# Side-chain swaps in a minibinder against an Alkaliphilus PRC-barrel protein

A phenylalanine on one of the target's strands lay at the heart of the site, with leucine, isoleucine and tyrosine side chains around it. The target was a PRC-barrel domain-containing protein from Alkaliphilus, possibly just one domain of it, and the starting design was a 64-residue minibinder. All structures and binding effects were modelled on a computer, not measured.

Target sequence: MIKETDFIRLPILKEDHEPLSYEIKDIIYCFKDFRILGLYLQQINSIKYTKILPYTKIKNITEEGILIYSINDIVDVDEIAEIKDAINNKSVIGYEIYSNTGGIIGVVKDALLQIRSGKVLGFIMSEGLFDDLVNGYSFLPLVEGINFYEYKIMLNNEEQLKILPQQGGLKKMLGIDR

Starting binder: SWVVVVRQITPEEFARYTVLRTITLDPNTKVYLARDPRGDEYVVIVEVDGEYFPLVVRPEWLRR

Modelled complex:
């Protein structure tokens, strides 16, 4: 498992383990089934050229980098219909998370990725609008009922909130001994 | 050898936690709300394929 913010810092390695002149600009997700579709790559010498590495073309991921099967697997957006249709489903770091009653739950700080399966397990979030340590950070597992909008996420199913020990703080959870 | 953000614990270490809630994401992946062995702190633990990962949810750049 890896955080999104650490994953995007890894170099892309071709099959001989030599680094390519690409950096990861973003991750393309399918939020219907909580998986990574591909990596949005920018060639270091070209601000305007953006390429896609489909996640299925990653051979292995280690602390050294992201090993691909072939440089020919880095393609234009138009070459993969599923990714083209999902190109706007990028990182949601900084998005506000709202309950089904409209109250703010927190802000997305990172995503937890299972690299073997390409699944997004959930979001690391701050409680409320505060980034300080008084409220701490929590983990929001991705389950059915999460809706993604521009700049915000809405929960239609609050079952995953039962995992959030930092929601309302430790005193609230102990004091509301239900 | 894979470098992960979260520290893995053994099944014996996991057994010392008190599990309060469980959400199953798929047959091989579960998320637990647990209390540490001292009973003082809540922790979220992710299980993937029988391996247990307590989450360190404070990014180093926010550390005080």
């Amino acid at each position: 498992m890896i955080k999104e913010t650490d994953f995007i810092r890894l170099p892309i390695l071709k099959e001989d383990h030599e680094p390519l002149s690409y950096e990861i600009k973003d991750i393309i997700y399918c939020f219907k089934d909580f998986r990574i579709l591909g990596l949005y790559l920018q060639q270091i010498n070209s601000i305007k050229y953006t390429k896609i590495l489909p996640y299925t073309k990653i051979k292995n991921i280690t602390e050294e980098g992201i090993l691909i099967y072939s440089i020919n697997d880095i393609v234009d957006v138009d070459e993969i219909a599923e990714i083209k249709d999902a190109i706007n489903n990028k990182s949601v770091i900084g998005y506000e998370i709202y309950s089904n009653t409209g109250g703010i739950i927190g802000v997305v700080k990172d995503a937890l990725l299972q690299i073997r399966s390409g699944k997004v397990l959930g979001f690391i979030m701050s409680e409320g609008l505060f980034d300080d340590l008084v409220n701490g950070y929590s983990f929001l597992p991705l389950v059915e009922g999460i809706n993604f909008y521009e700049y915000k996420i809405m929960l239609n199913n609050e079952e995953q909130l039962k995992i959030l020990p930092q929601q309302g703080g430790l005193k609230k959870m102990l004091g509301i001994d239900r | 050898s894979w470098v992960v953000v979260v520290r893995q614990i053994t099944p014996e270490e996991f057994a010392r936690y008190t599990v309060l809630r469980t959400i199953t994401l798929d047959p091989n992946t579960k998320v637990y709300l647990a209390r540490d062995p001292r009973g003082d702190e809540y922790v979220v633990i992710v299980e993937v394929d029988g391996e247990y990962f307590p989450l360190v949810v404070r990014p180093e750049w926010l550390r005080r």

At the start, binder V31, V44 and L55 lay against that phenylalanine, target F139. Each variant was made from and compared with the template, the best design up to that point. Swaps always refer to binder positions.

## D26N+T29I

D26N+T29I ranked worse and was dropped. D26, on the binder's second strand, had formed a salt bridge with target K119, while T29, on the third, only grazed target L121. Asparagine removed the charge and isoleucine removed a hydroxyl. Either might have mattered, but the variant could not be placed reliably on the target.

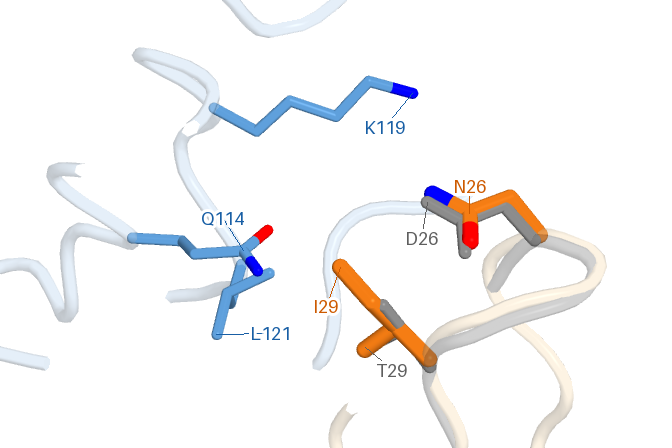
D26N+T29I laid onto the template's pose near target Q114, K119 and L121, with old side chains gray, new ones orange and target residues blue. Dashes in these pictures mark polar contacts in a single prediction; some don't hold up in repeat predictions, and the text doesn't count them.

## Y32K+V48D

With Y32K+V48D, computed binding went up, and this became the template. V48, on the fourth strand, had simply rested against target Q114. D48 kept that contact, added a hydrogen bond to Q114, touched target M1 and formed a salt bridge with target R116. A carboxylate suits such an amide and arginine pairing. On the third strand, Y32 had brushed target I163, and K32 had no lasting contact.

The pose shifted, giving binder T29 its own hydrogen bond to Q114, while binder W2 and V3 left target I115 and E63. D48 offered the more visible explanation, but neither swap was tested alone.

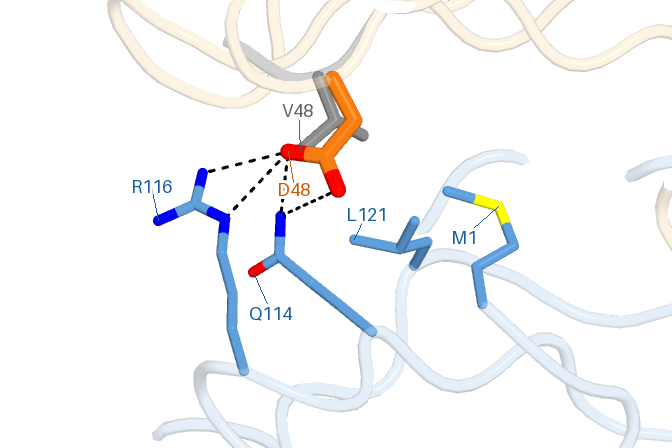
V48D with target M1, Q114, R116 and L121.

## E41K+Y42L

The predicted effect of E41K+Y42L was negative, so the template stayed. Loop residue E41 had been at the fringe of target Q167, and Y42, on the fourth strand, had leaned against it. The swaps reversed a charge and removed an aromatic ring together, and no dependable pose emerged to tell their effects apart.

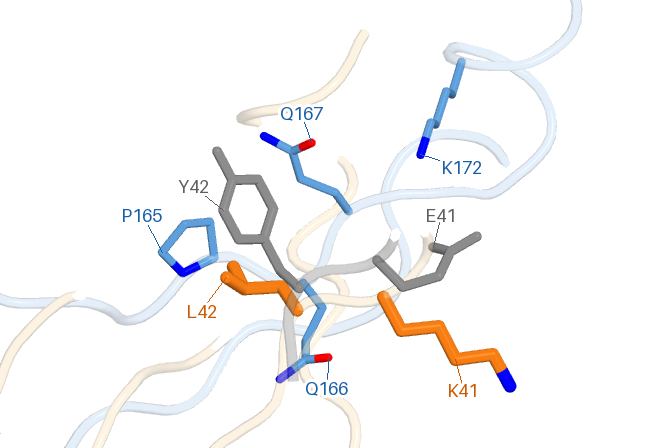
E41K+Y42L overlaid on the template's pose, with target P165, Q166, Q167 and K172.

## F53I+R58S

F53I+R58S sharply reduced predicted binding and was discarded. Both positions lay on the fifth strand, where F53 had covered target M1 and R58 had skimmed target D132, G136 and Y137. The variant's placement was uncertain. Losing a ring that suited methionine, or a positive charge near an aspartate, could have contributed.

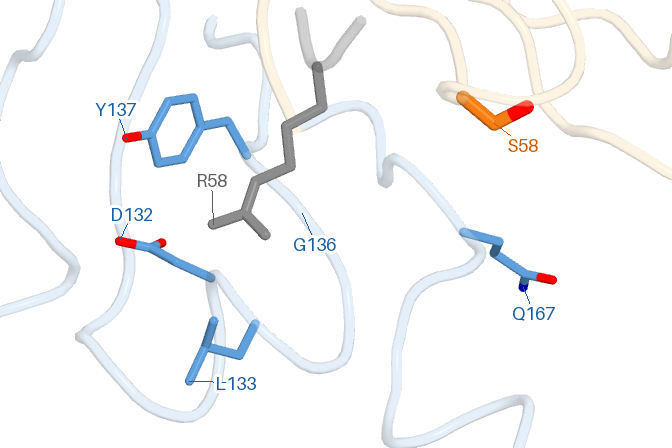
R58S overlaid on the template's pose, with target D132, L133, G136, Y137 and Q167.

## W61K

W61K left predicted binding essentially unchanged and was not kept. Neither tryptophan nor lysine at this loop position held a consistent contact with the target. The modelled pose differed, but the ring did not appear to have been supporting the interface.

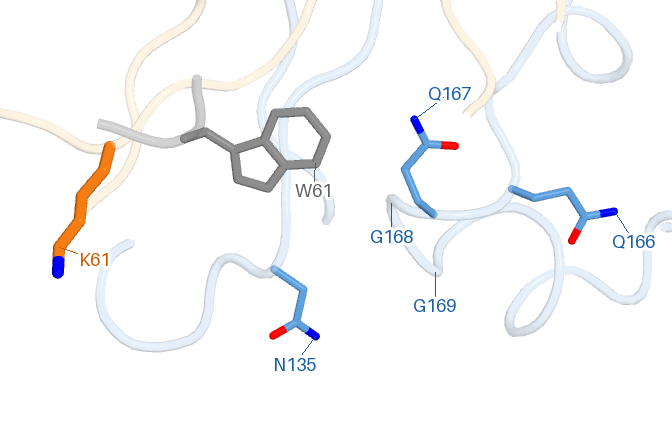
W61K with target N135, Q166, Q167, G168 and G169.

## W61S

W61S ranked about level with the template, which was retained. Serine, like tryptophan, stayed clear of the target. In a shifted pose, binder V4 gained target Y137 and binder R21 approached the like-charged target K162, while binder V6 and V46 lost target M1. Position 61 seemed indifferent to size and charge.

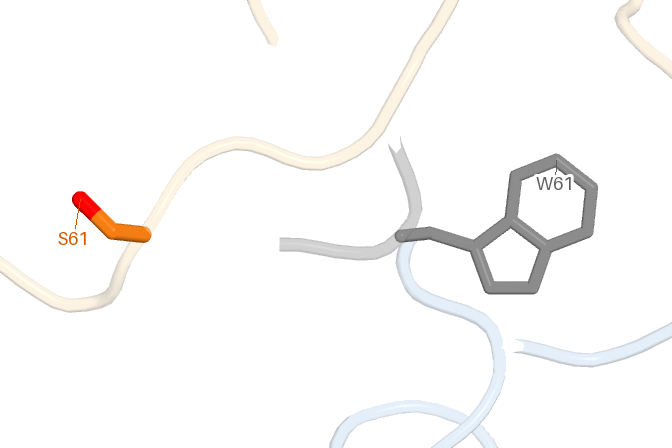
W61S with the old binder laid onto the new pose and no target residue near enough to draw.

## T29D+V46I

Computed binding went down with T29D+V46I, and the pair was set aside. T29 had hydrogen-bonded to target Q114 and touched L121, and V46, on the fourth strand, had met target M1. Aspartate may have been a poor neighbour for the leucine, or isoleucine too bulky. Without a trustworthy pose, both remained guesses.

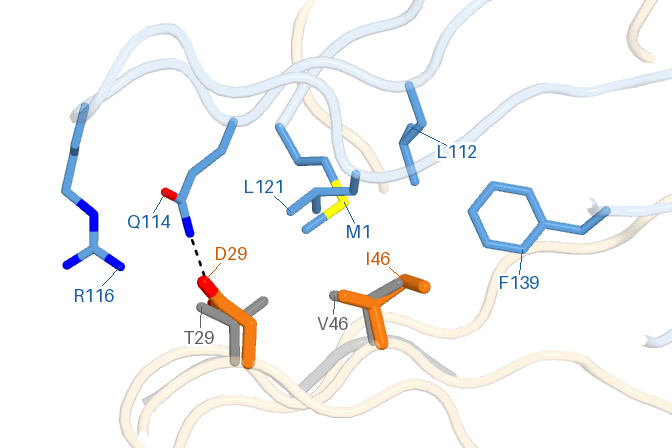
T29D+V46I with target M1, L112, Q114, R116, L121 and F139.

## L55Q+R58V

L55Q+R58V ranked worse and went no further. L55, on the fifth strand, had sat against target L112 and F139, a greasy surface with little to offer a glutamine amide. Valine also removed the long, charged R58 side chain from near target D132. The model settled on no clear arrangement, leaving each swap's share unknown.

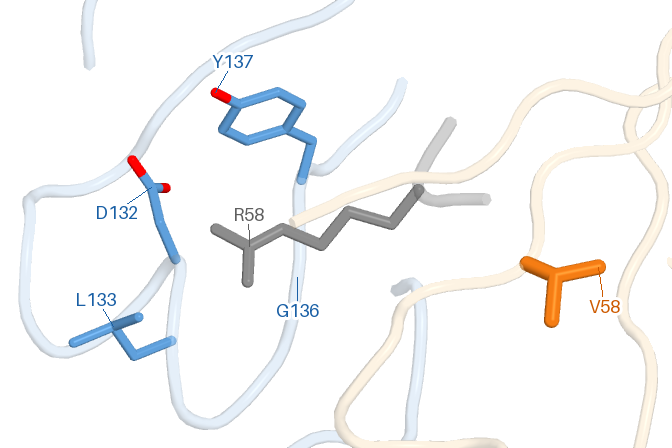
R58V overlaid on the template's pose, with target D132, L133, G136 and Y137.

## R21Q+I23P

Predicted binding fell steeply for R21Q+I23P, which was dropped. On the second strand, R21 had only glanced off target K162, I163 and L164, whereas I23 had nestled against target P141 and K162. Proline lacks a backbone NH and fits poorly within strands, so it may have disturbed the binder's sheet. It was not tested alone, however, and the pose was unresolved.

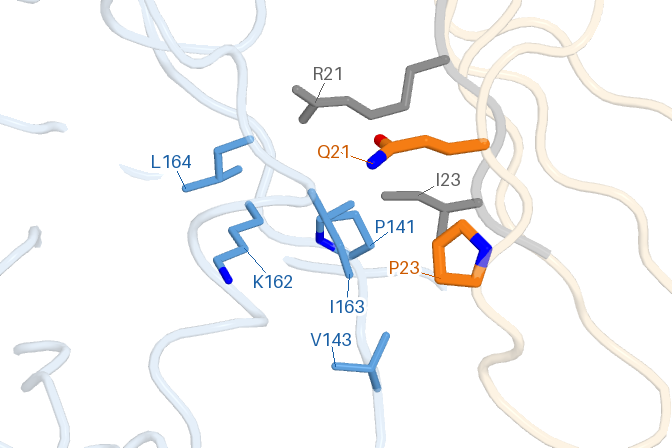
R21Q+I23P with target P141, V143, K162, I163 and L164.

## V44Y

The predicted effect of V44Y was neutral, and valine was kept. V44, on the fourth strand, had touched target F139 and L164. Tyrosine retained F139, reached target P165 and hydrogen-bonded to the backbone of F139 and I163. The pose shifted and binder D48 lost target M1, so the ring was accommodated without its new bonds bringing a net gain.

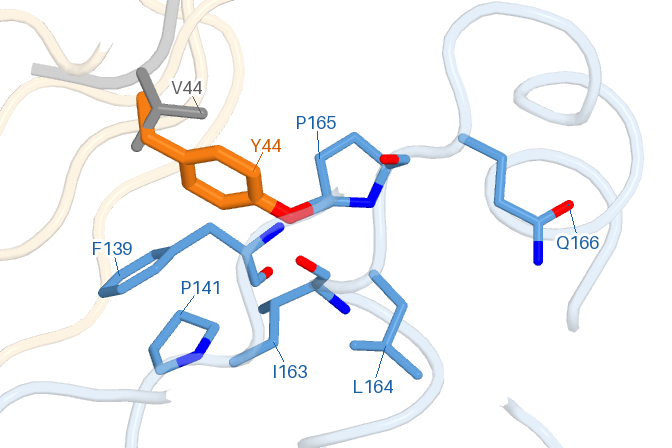
V44Y with target F139, P141, I163, L164, P165 and Q166.

## R58V+W61S

R58V+W61S ranked far worse and was not adopted. R58 had made only faint contact with target D132, G136 and Y137, W61 had made none that lasted, and the variant had no reliable pose. Because W61S alone had been neutral, suspicion fell on R58V or on the combination. The arginine's sparse contacts did not explain so large a loss.

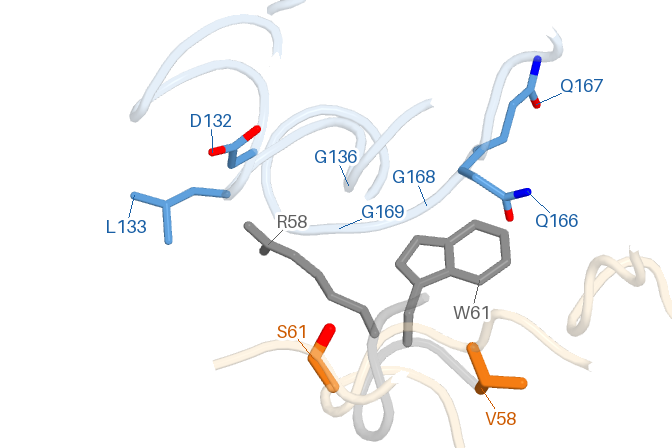
R58V+W61S overlaid on the template's pose, with target D132, L133, G136 and Q166 to G169.

## L25H+D48E

L25H+D48E had a strongly negative predicted effect, and the template stood. L25, on the second strand, had made a hydrophobic contact with target L121, for which histidine is a more polar partner. Glutamate kept the charge of D48 but added a methylene, possibly upsetting the fit to target Q114 and R116. The model gave no firm placement to check either idea.

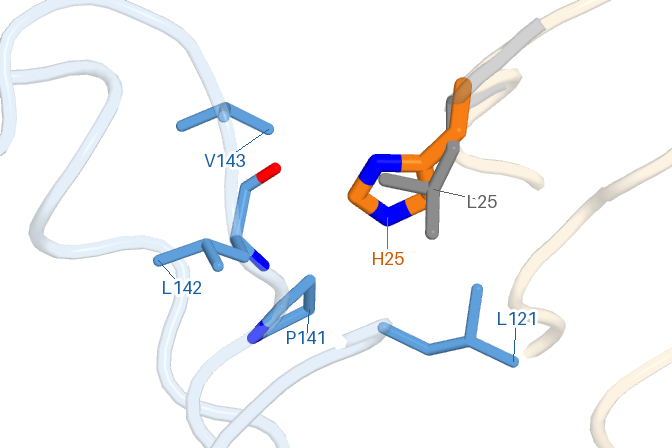
L25H overlaid on the template's pose, with target L121, P141, L142 and V143.

## P54A

P54A greatly improved predicted binding and became the template. Neither proline nor alanine at this fifth-strand position made steady contact with the target. Instead the pose shifted, and binder W2, on the first strand, gained hydrogen bonds with target Y137 and the L133 backbone, along with a contact to target G168. Restoring a backbone NH may have regularised the binder's sheet and presented it better, an indirect effect that the contacts could not confirm.

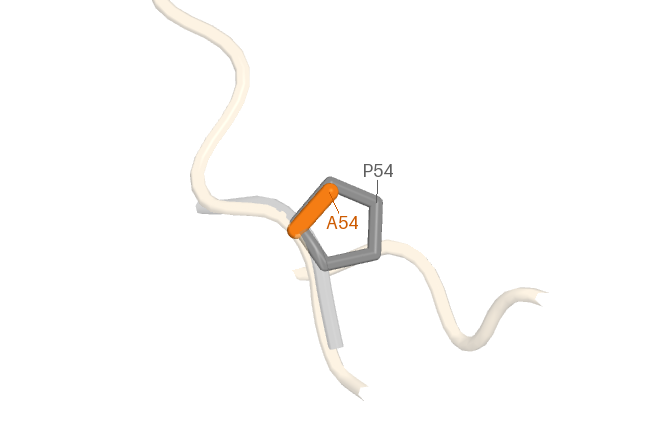
P54A, with no target residue near enough to draw.

## V46I+L55F

Computed binding dropped a long way with V46I+L55F, and neither swap was kept. I46 extended from target M1 to L112 and F139, the same residues that F55 touched, as L55 had. The pose shifted, binder W2 lost target L133 and G168, and binder V6 lost M1. Two larger side chains sharing one patch may have crowded it and displaced the first strand.

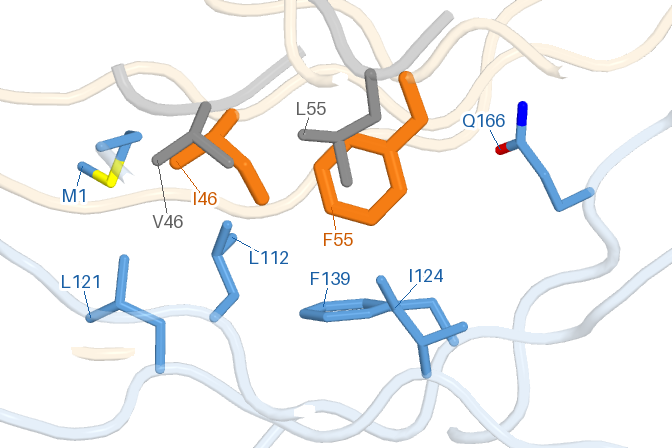
V46I+L55F with target M1, L112, L121, I124, F139 and Q166.

## V4N+L62F

V4N+L62F ranked far below the template and was dropped. V4, on the first strand, had made a backbone hydrogen bond to target K3 and fitted against K3, I124 and Y137. N4 held none of these, and in the shifted pose binder W2 lost its hydrogen bonds too. Loop position 62 stayed off the target with either side chain. Asparagine, polar and a weak strand former, was the likelier cause, though it was not isolated.

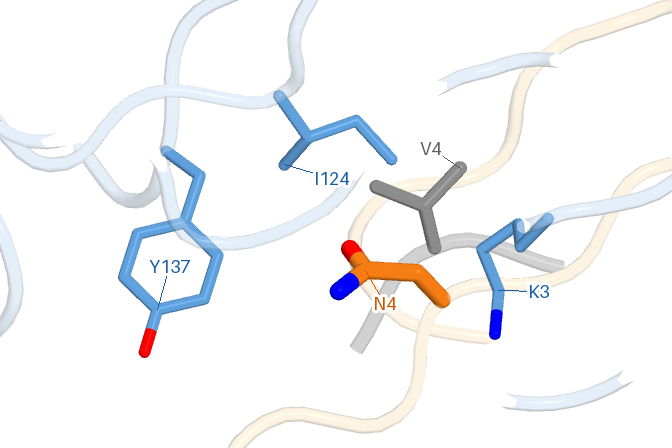
V4N with target K3, I124 and Y137.

## I23V+F53W

Predicted binding improved with I23V+F53W, making it the template. The shorter V23 kept target P141 but gave up K162. W53 lay against target M1 as phenylalanine had, offering the methionine a broader ring. Elsewhere, binder V6 gained target L112 and binder W2 lost its packing against Y137. These small changes did not reveal which swap helped.

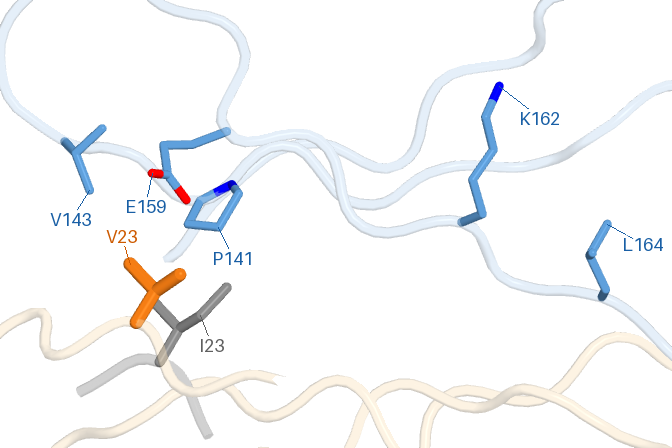
I23V with target P141, V143, E159, K162 and L164.

## R21M

R21M lowered computed binding, so arginine stayed. In this template, R21 formed a salt bridge with target E159 and lay along L161. Methionine lost both and touched target L164 instead. Binder V31 and V57 picked up target P141 and Q166, but these gains apparently did not make up for the charge pair.

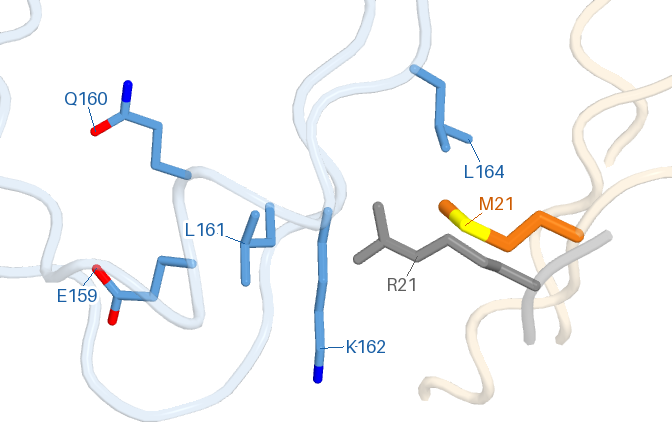
R21M with target E159, Q160, L161, K162 and L164.

## L55Y

The predicted effect of L55Y was strongly negative, and leucine was retained. L55 had fitted against target L112 and F139, whereas the tyrosine variant found no convincing pose. Tyrosine is both larger and more polar. Together with the paired variants carrying glutamine or phenylalanine, this suggested a snug, nonpolar space suited to leucine.

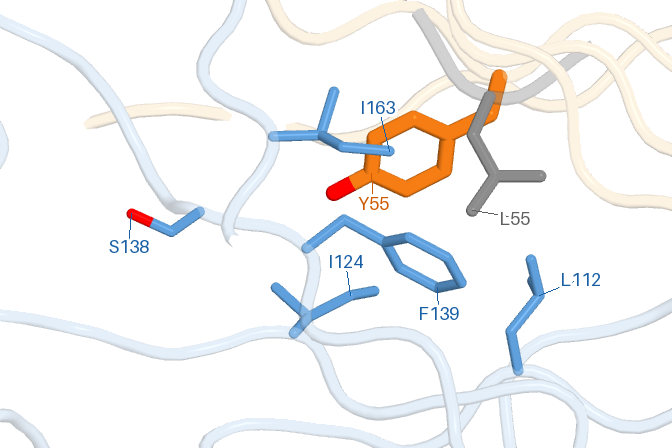
L55Y with target L112, I124, S138, F139 and I163.

## The resulting design

The best design carried I23V+Y32K+V48D+F53W+P54A. It ranked far better than the start, and its interface was predicted with confidence.

Final binder: SWVVVVRQITPEEFARYTVLRTVTLDPNTKVKLARDPRGDEYVVIVEDDGEYWALVVRPEWLRR

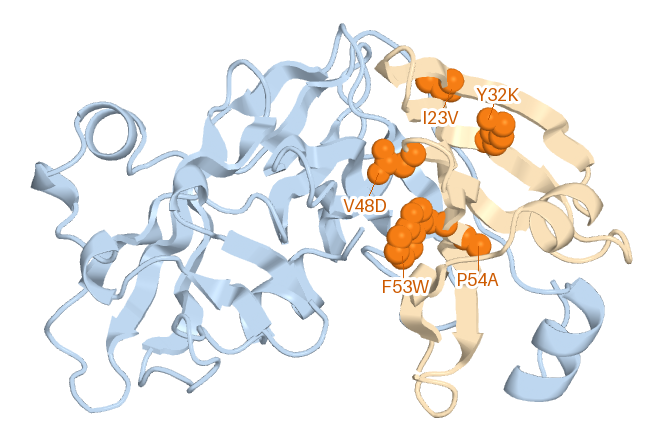
The whole final complex, with the target pale blue, the binder pale orange and side chains that differ from the start as orange spheres.

## What the target wants from a binder

The predictions favored a sheet presenting modest aliphatic side chains to the hydrophobic centre. Binder V31, V44 and L55 covered target F139, V4 and V57 met target Y137 and I163, and V23 and L25 met target P141 and L121. Position 55 did best with leucine, while position 44 also tolerated tyrosine. Large rings found room elsewhere, with binder W53 on target M1 and W2 against target P165, L170 and M173.

Around this centre, the favored designs matched polar partners: aspartate at binder position 48 for target Q114 and R116, threonine at 29 for Q114, and arginine at 21 for target E159. Backbone hydrogen bonds tied binder W2, V4 and Y42 to target Y137, K3 and L164.

The predictions argued against proline at 54, tyrosine at 55 and methionine in place of R21. Less certainly, since the evidence came from paired swaps, they disfavored proline at 23, added bulk at 46, polar side chains at 4, 25 and 55, and replacing R58. Loop position 61 accepted both alternatives tried on their own.